Side-chain preferences of a minibinder designed against CcmA

A lone tryptophan, set in the N-terminal loop, marks the binding site on the cell shape determination protein CcmA from Thauera. Beyond it, the site continues along two β-strands that offer backbone hydrogen bonds and a group of aliphatic side chains. A 64-residue minibinder is mutated here against this surface. All structures and changes in binding come from computational assessment of predicted interfaces, and none is measured.

The target sequence is: MTQYQDWEAGSLIIGEGVRLNGKIEAPGTVLVNGAIDGDISAQDIRIGASGRVSGSLSGQNIDLAGQAGQSIAAVKHLVIRSGATVTGNIKYQTIEIESGARIEGSLESNDRVERPKASNLMRG

The starting binder sequence is: SSIILNVKVGDIKMSLDLTEEKQVLEFFVADEKDGKKYHERLTITREGDEVNPDLEVLKEIPLN

Backbone model:
Amino acid sequence: MTQYQDWEAGSLIIGEGVRLNGKIEAPGTVLVNGAIDGDISAQDIRIGASGRVSGSLSGQNIDLAGQAGQSIAAVKHLVIRSGATVTGNIKYQTIEIESGARIEGSLESNDRVERPKASNLMRG
Amino acid sequence: SSIILNVKVGDIKMSLDLTEEKQVLEFFVADEKDGKKYHERLTITREGDEVNPDLEVLKEIPLN
């Protein structure tokens, strides 16, 4: 059954085939099925299977099914789906990684709100 | 070569460096004056140095 998808106010959908460079700030959900080079800041960020972001993602909850890097900061929860490729500096409070996900880089858990751990060991 | 487009739709802000001839984005934006939410489509076309943004209301949705 095909149903109309209703998103909360303040949400943005970037369709397949769209290529953007720049900076995006939204209070709701940003869904990326296209390609973005730059920064995204939102409450929730979802990168679809066809989506690709090169740059920084900052949000409360981040869900990755496509390609993402270079910096990913989920204040609360990060999901990395099967088939996803994620690179760079990855920060989260909690994380879920599905079998088949590819991750290259540094992972830093901030299981306490607003207190980043010293990650000097991840310098390289 | 680089054309910067600043977009503000409700509380959504974007600063886009346009390199493609056509981009299509969709927004969900609340209008507090009439108590409705709007699903809108922004089509950005570029022909040479001309940038033509076009915002189209796709659907009016009662706020839940």
């Amino acid at each position: 059954m095909t149903q109309y998808q209703d998103w909360e106010a303040g949400s943005l959908i970037i369709g397949e085939g769209v290529r953007l460079n720049g900076k995006i700030e939204a209070p709701g959900t940003v869904l990326v099925n296209g390609a973005i080079d730059g920064d995204i800041s939102a409450q929730d960020i979802r990168i679809g299977a066809s989506g690709r972001v090169s740059g920084s993602l900052s949000g409360q909850n981040i869900d990755l099914a496509g390609q993402a890097g270079q910096s990913i900061a989920a204040v609360k929860h990060l999901v990395i789906r099967s088939g996803a490729t994620v690179t760079g500096n990855i920060k989260y409070q909690t994380i879920e990684i599905e079998s088949g996900a590819r991750i290259e880089g540094s992972l830093e858990s901030n299981d306490r709100v607003e207190r980043p751990k010293a990650s000097n060991l991840m310098r390289g | 070569s680089s054309i910067i487009l600043n977009v503000k739709v409700g509380d959504i802000k974007m600063s886009l460096d346009l390199t493609e001839e056509k981009q299509v984005l969709e927004f969900f934006v609340a209008d507090e004056k009439d108590g409705k939410k709007y699903h809108e489509r922004l089509t950005i076309t570029r022909e040479g140095d001309e940038v033509n943004p076009d915002l189209e209301v796709l659907k009016e949705i009662p706020l839940n």

In the starting model, binder strand 2 pairs with the target backbone at N21, K23 and E25, while strand 3 pairs with it at G10, S11 and I13. Strands 4 and 5 meet the target's N-terminal loop. Each trial is made on, and compared with, the best design so far, called the parent sequence.

The first trial, L16K, replaces a strand 2 leucine that rests against target L20. The mutation appears to impair predicted binding severely, and the leucine stays. The variant cannot be placed on the target with confidence, probably because a charged side chain is costly to bury against a hydrophobic partner.

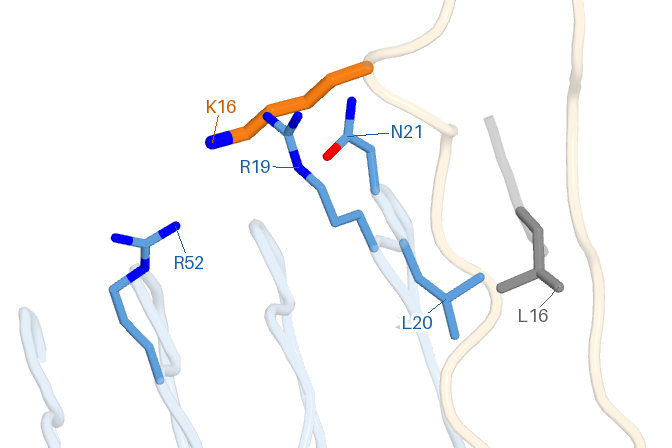
L16K, laid onto the parent's pose near target R19, L20 and N21, with the old side chain gray, the new one orange and target residues blue. Dashes in these pictures mark polar contacts in a single prediction; the text goes by what most predictions agree on, which may be fewer bonds.

K13Y alters a strand 2 residue that shares a backbone hydrogen bond with target E25. It is predicted to be roughly neutral for binding and is not kept. Tyrosine preserves the bond, as expected of a main-chain interaction, although binder H39 and K59 lose touch with target Y4.

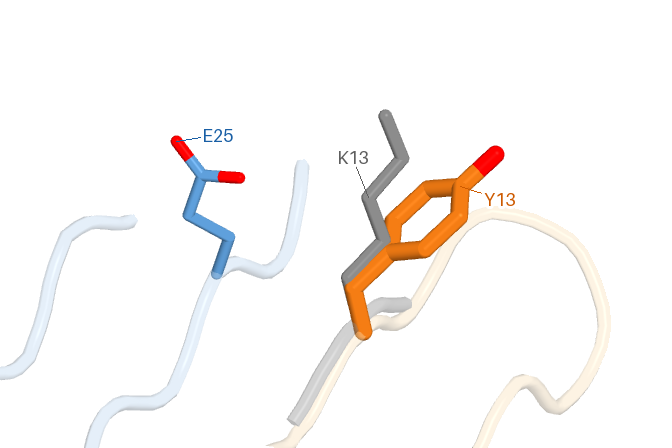
K13Y beside target E25.

F28I changes a strand 3 phenylalanine that lies against target D6, W7 and S11 and pairs with the backbone of G10 and S11. The variant behaves in the model as an improved binder and becomes the parent sequence. Isoleucine keeps the pairing and trades contact with target D6 for I13. Nearby, binder K37 exchanges its salt bridge to D6 for a hydrogen bond to the Q5 backbone, and some contacts with target Y4 lapse. A compact, β-branched residue plausibly suits both the strand and its aliphatic neighbour.

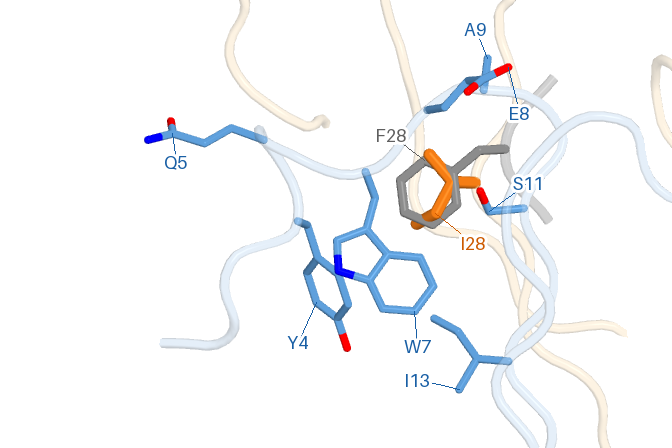
F28I among target Y4, W7, S11 and I13.

I28W puts tryptophan in place of this isoleucine, which touches target W7, S11 and I13. Computed binding is worse than that of the parent sequence, so I28 remains. Tryptophan retains those partners and adds a hydrogen bond to target Y4, but binder I12 loses contact with target S11, and binder L25 with target L20. The large ring may be accommodated at the expense of packing along the strands.

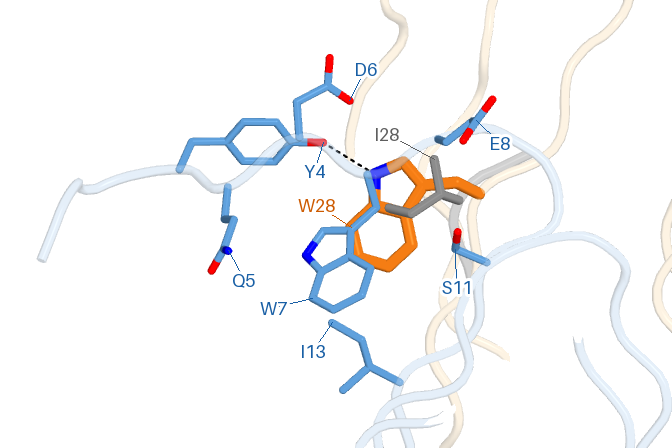
I28W with target Y4, W7, S11 and I13.

D11G/E20Q/I28E changes a loop aspartate next to target P27, a loop glutamate salt-bridged to target R19, and the same isoleucine. Predicted binding gets far worse, and the set is discarded. No reliable arrangement of the complex emerges. A carboxylate beside target I13 is a plausible cause, as is loss of the salt bridge, but the trial cannot separate them.

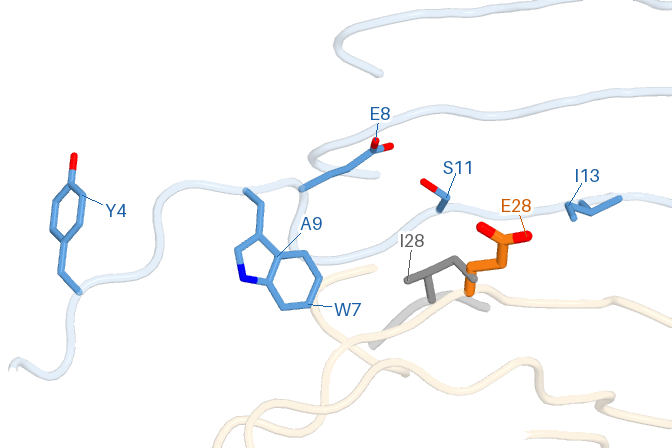
I28E near target Y4, W7, S11 and I13.

F27V shrinks a strand 3 residue that leans on target L12. It appears to improve modelled binding and is carried forward. Valine only grazes target S11, L12 and I13, but binder L25 now reaches L12. Removing the ring may let the neighbouring leucine settle more closely, and valine is itself well suited to a β-strand.

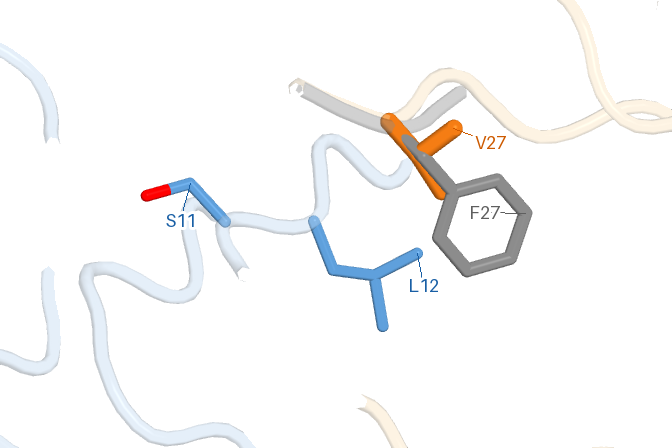
F27V beside target S11 and L12.

L25F enlarges that strand 3 leucine, now nestled among target L12, I14 and L20. The mutation is predicted to be detrimental to binding and is dropped. Phenylalanine holds L12 and L20 but loses I14, which suggests that this patch selects for shape as well as hydrophobicity.

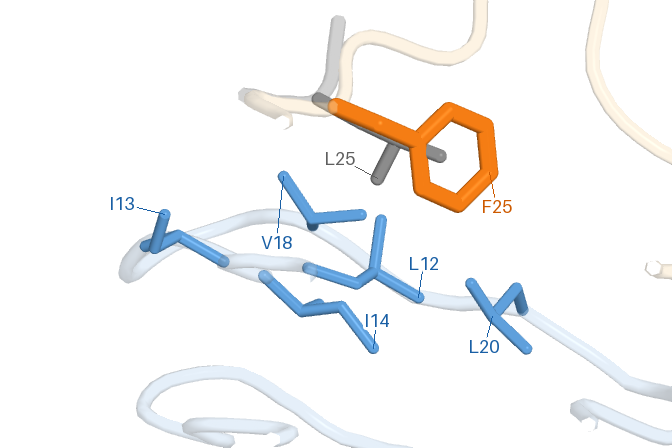
L25F among target L12, I14 and L20.

V27F/I28F/P62D restores both original phenylalanines and replaces a loop proline that brushes target Q5. In the parent sequence, V27 lightly touches the target around L12, and I28 meets target Y4, S11 and I13. The variant behaves computationally as a badly compromised binder and is rejected. F27 contacts target L12 and F28 contacts Y4, D6, W7 and I13, while D62 finds no lasting partner. Binder L25 and E26 lose their packing against target L12 and I13, respectively. This agrees with the rings crowding the paired strands, although P62D may contribute.

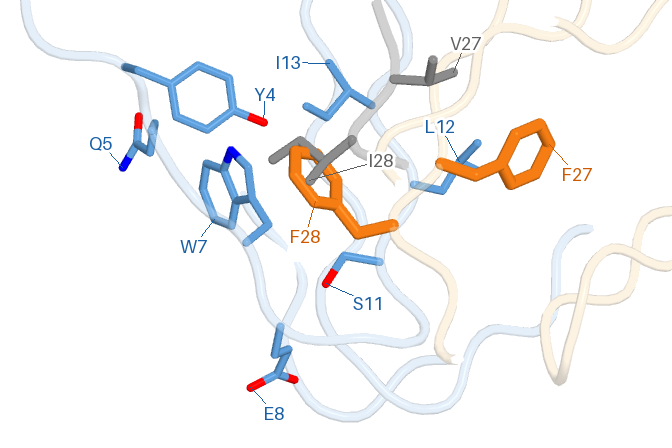
V27F and I28F with target Y4, W7, L12 and I13.

N64R changes the binder's C-terminal residue, which skims target Q5 and D6. Predicted binding is on par with that of the parent sequence, which is retained. Arginine makes only glancing contact with Q5 and no salt bridge to D6, perhaps because the chain end is too mobile.

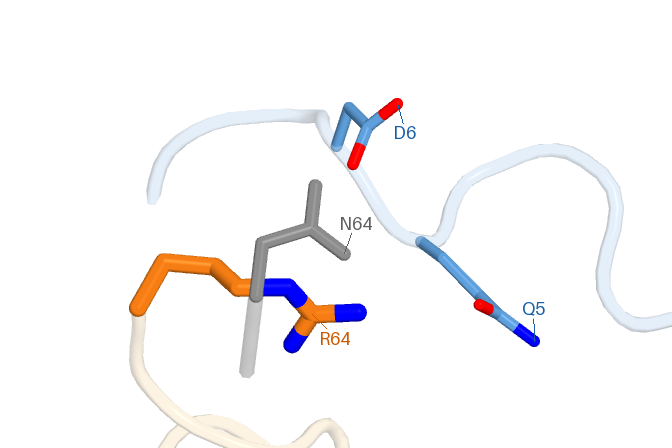
N64R near target Q5 and D6.

D11G/K59E removes the loop side chain lying against target P27 and reverses the charge of a strand 5 lysine that just reaches target M1. Modelled binding gets better, and both mutations are kept. G11 has only faint contact with target E25 and P27, while its neighbour I12 gains target L12. Binder E59 and I61 both come against target T2. Glycine may ease the entry into strand 2, and glutamate may suit the target's N-terminus, but neither can be credited alone.

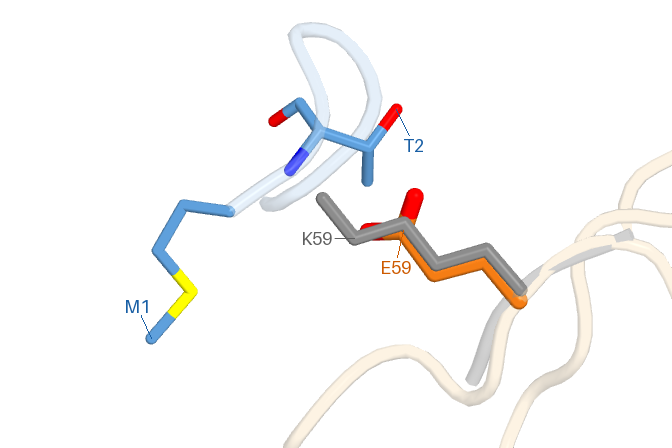
K59E beside target M1 and T2.

V7I/S15E/P53V alters residues in strands 1 and 5 that have no persistent target contact, together with S15 in strand 2, which pairs with the backbone of target K23. The combination appears to improve predicted binding and becomes the parent sequence. The contacts are unchanged and do not explain the gain. E15 might complement the charge of K23, though no salt bridge is seen, or I7 and V53 might stabilize the binder's own sheet.

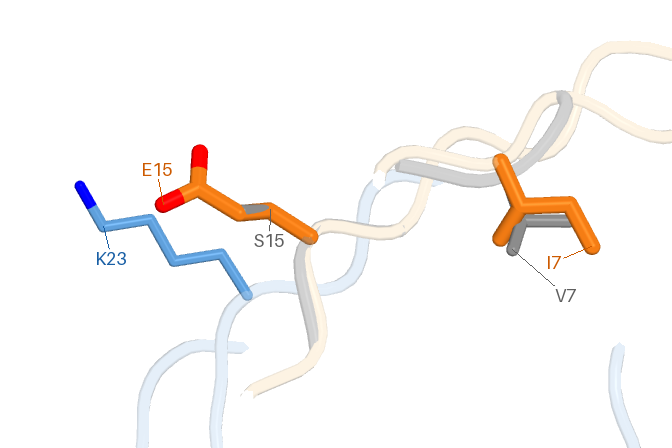
S15E and V7I, shown with target K23.

L63V shortens a loop residue with no stable partner on the target. It is expected to be about neutral for binding and is not adopted. Valine likewise stays out of the interface, which probably accounts for the indifference.

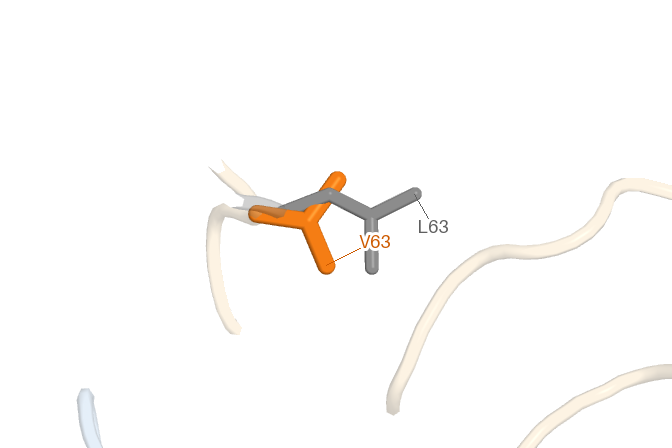
L63V, with no target residue close enough to be drawn.

L25K/I61L changes the leucine seated against target L12, I14 and L20, and a strand 5 isoleucine touching target Q5. In the model the variant behaves as a much poorer binder, and it is discarded. The binder adopts a different pose, in which neither new residue holds a consistent contact with the target. Charge in the hydrophobic patch is the likelier cause, although the conservative I61L is not tested separately.

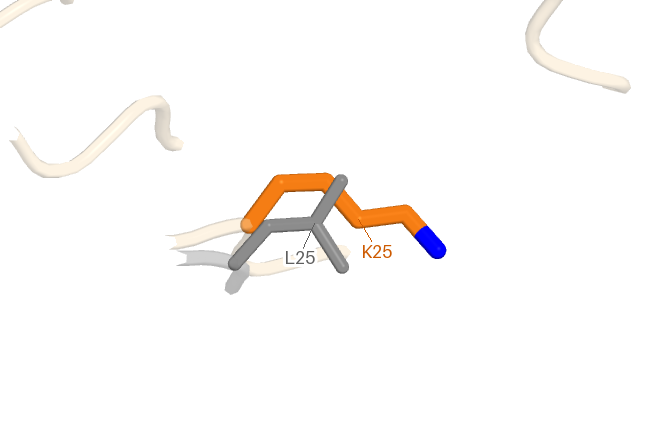
L25K, with the parent binder laid onto the new pose and no target residue close enough to be drawn.

T19Q lengthens a loop residue at the fringe of target N21. Computed binding is about level with that of the parent sequence, so T19 stays. Glutamine touches N21 just as lightly, suggesting that the extra reach offers little here.

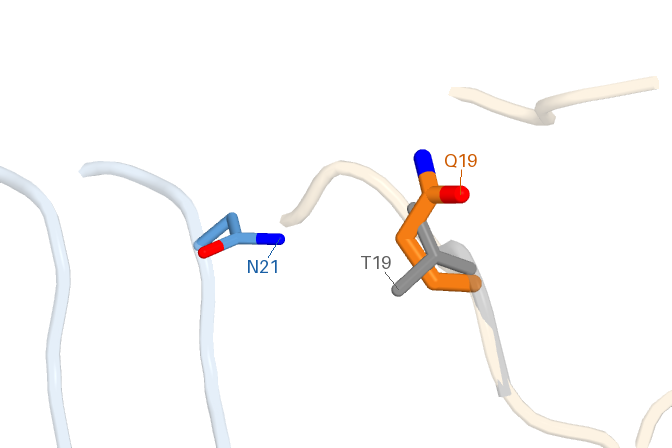
T19Q beside target N21.

V27F/I28K replaces the valine that grazes target S11 and L12 and the isoleucine that meets Y4, S11 and I13. Predicted binding gets far worse, and neither mutation is kept. The model finds no dependable pose. Both variants with a charge at position 28 thus fare alike, consistent with a need for a nonpolar residue, but each carries other mutations, and V27F itself undoes an earlier gain.

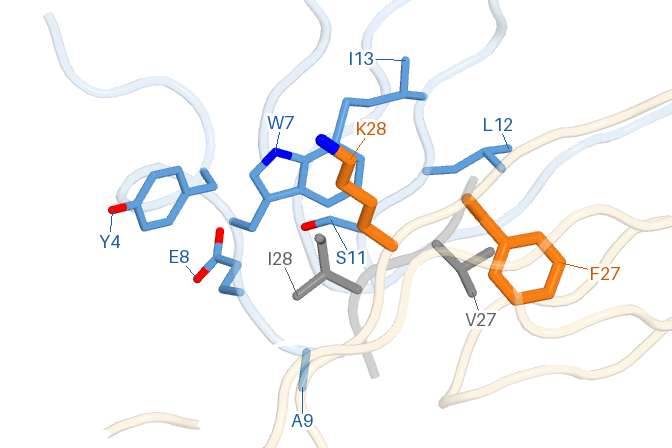
V27F and I28K among target Y4, W7, S11, L12 and I13.

Q23W changes a strand 3 glutamine that hydrogen-bonds to the backbone of target R19 and lies against L20. It appears to have essentially no effect on predicted binding and is not carried forward. Tryptophan makes both interactions, although binder D17 loses its packing against target N21. Either side chain can donate a hydrogen bond and cover some nonpolar surface, which may explain their equivalence.

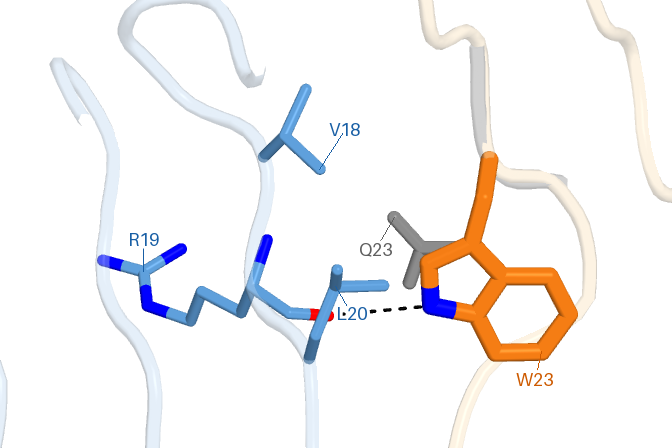
Q23W near target V18, R19 and L20.

The best design overall is V7I/D11G/S15E/F27V/I28 in its first half and P53V/K59E in its second, with I28 coming from the mutation F28I. It is predicted to bind far better than the starting design, and its interface is modelled with confidence.

Its sequence is: SSIILNIKVGGIKMELDLTEEKQVLEVIVADEKDGKKYHERLTITREGDEVNVDLEVLEEIPLN

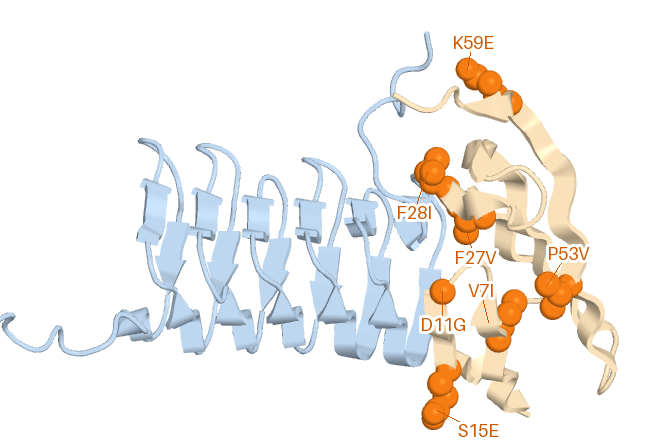
The final complex, with the target pale blue, the binder pale orange and side chains that differ from the start as orange spheres.

The predictions favor a binder that pairs with both target strands, through the backbone of positions 13, 15 and 17 on one side and 26 and 28 on the other. Between them, nonpolar binder residues I12, M14, L16 and L25 cover target L12, I14, L20, I24 and A26. On strand 3, moderate aliphatic side chains are preferred to the aromatic ones tried: leucine at 25, valine at 27 and isoleucine at 28, even with target Y4 and W7 close by.

At the rim, the favored design keeps binder E20 opposite target R19, a hydrogen-bond donor at 23, and K37, H39 and E59 along the target's N-terminal loop. G11 and E59 are supported only as a pair, and I7, E15 and V53 only as a group, while the substitutions tried at 13, 19, 23, 63 and 64 make little difference. The predictions argue against bulky rings at 25, 27 and 28, against lysine at 16 and, on the evidence of combined mutations, against charged residues at 25 and 28.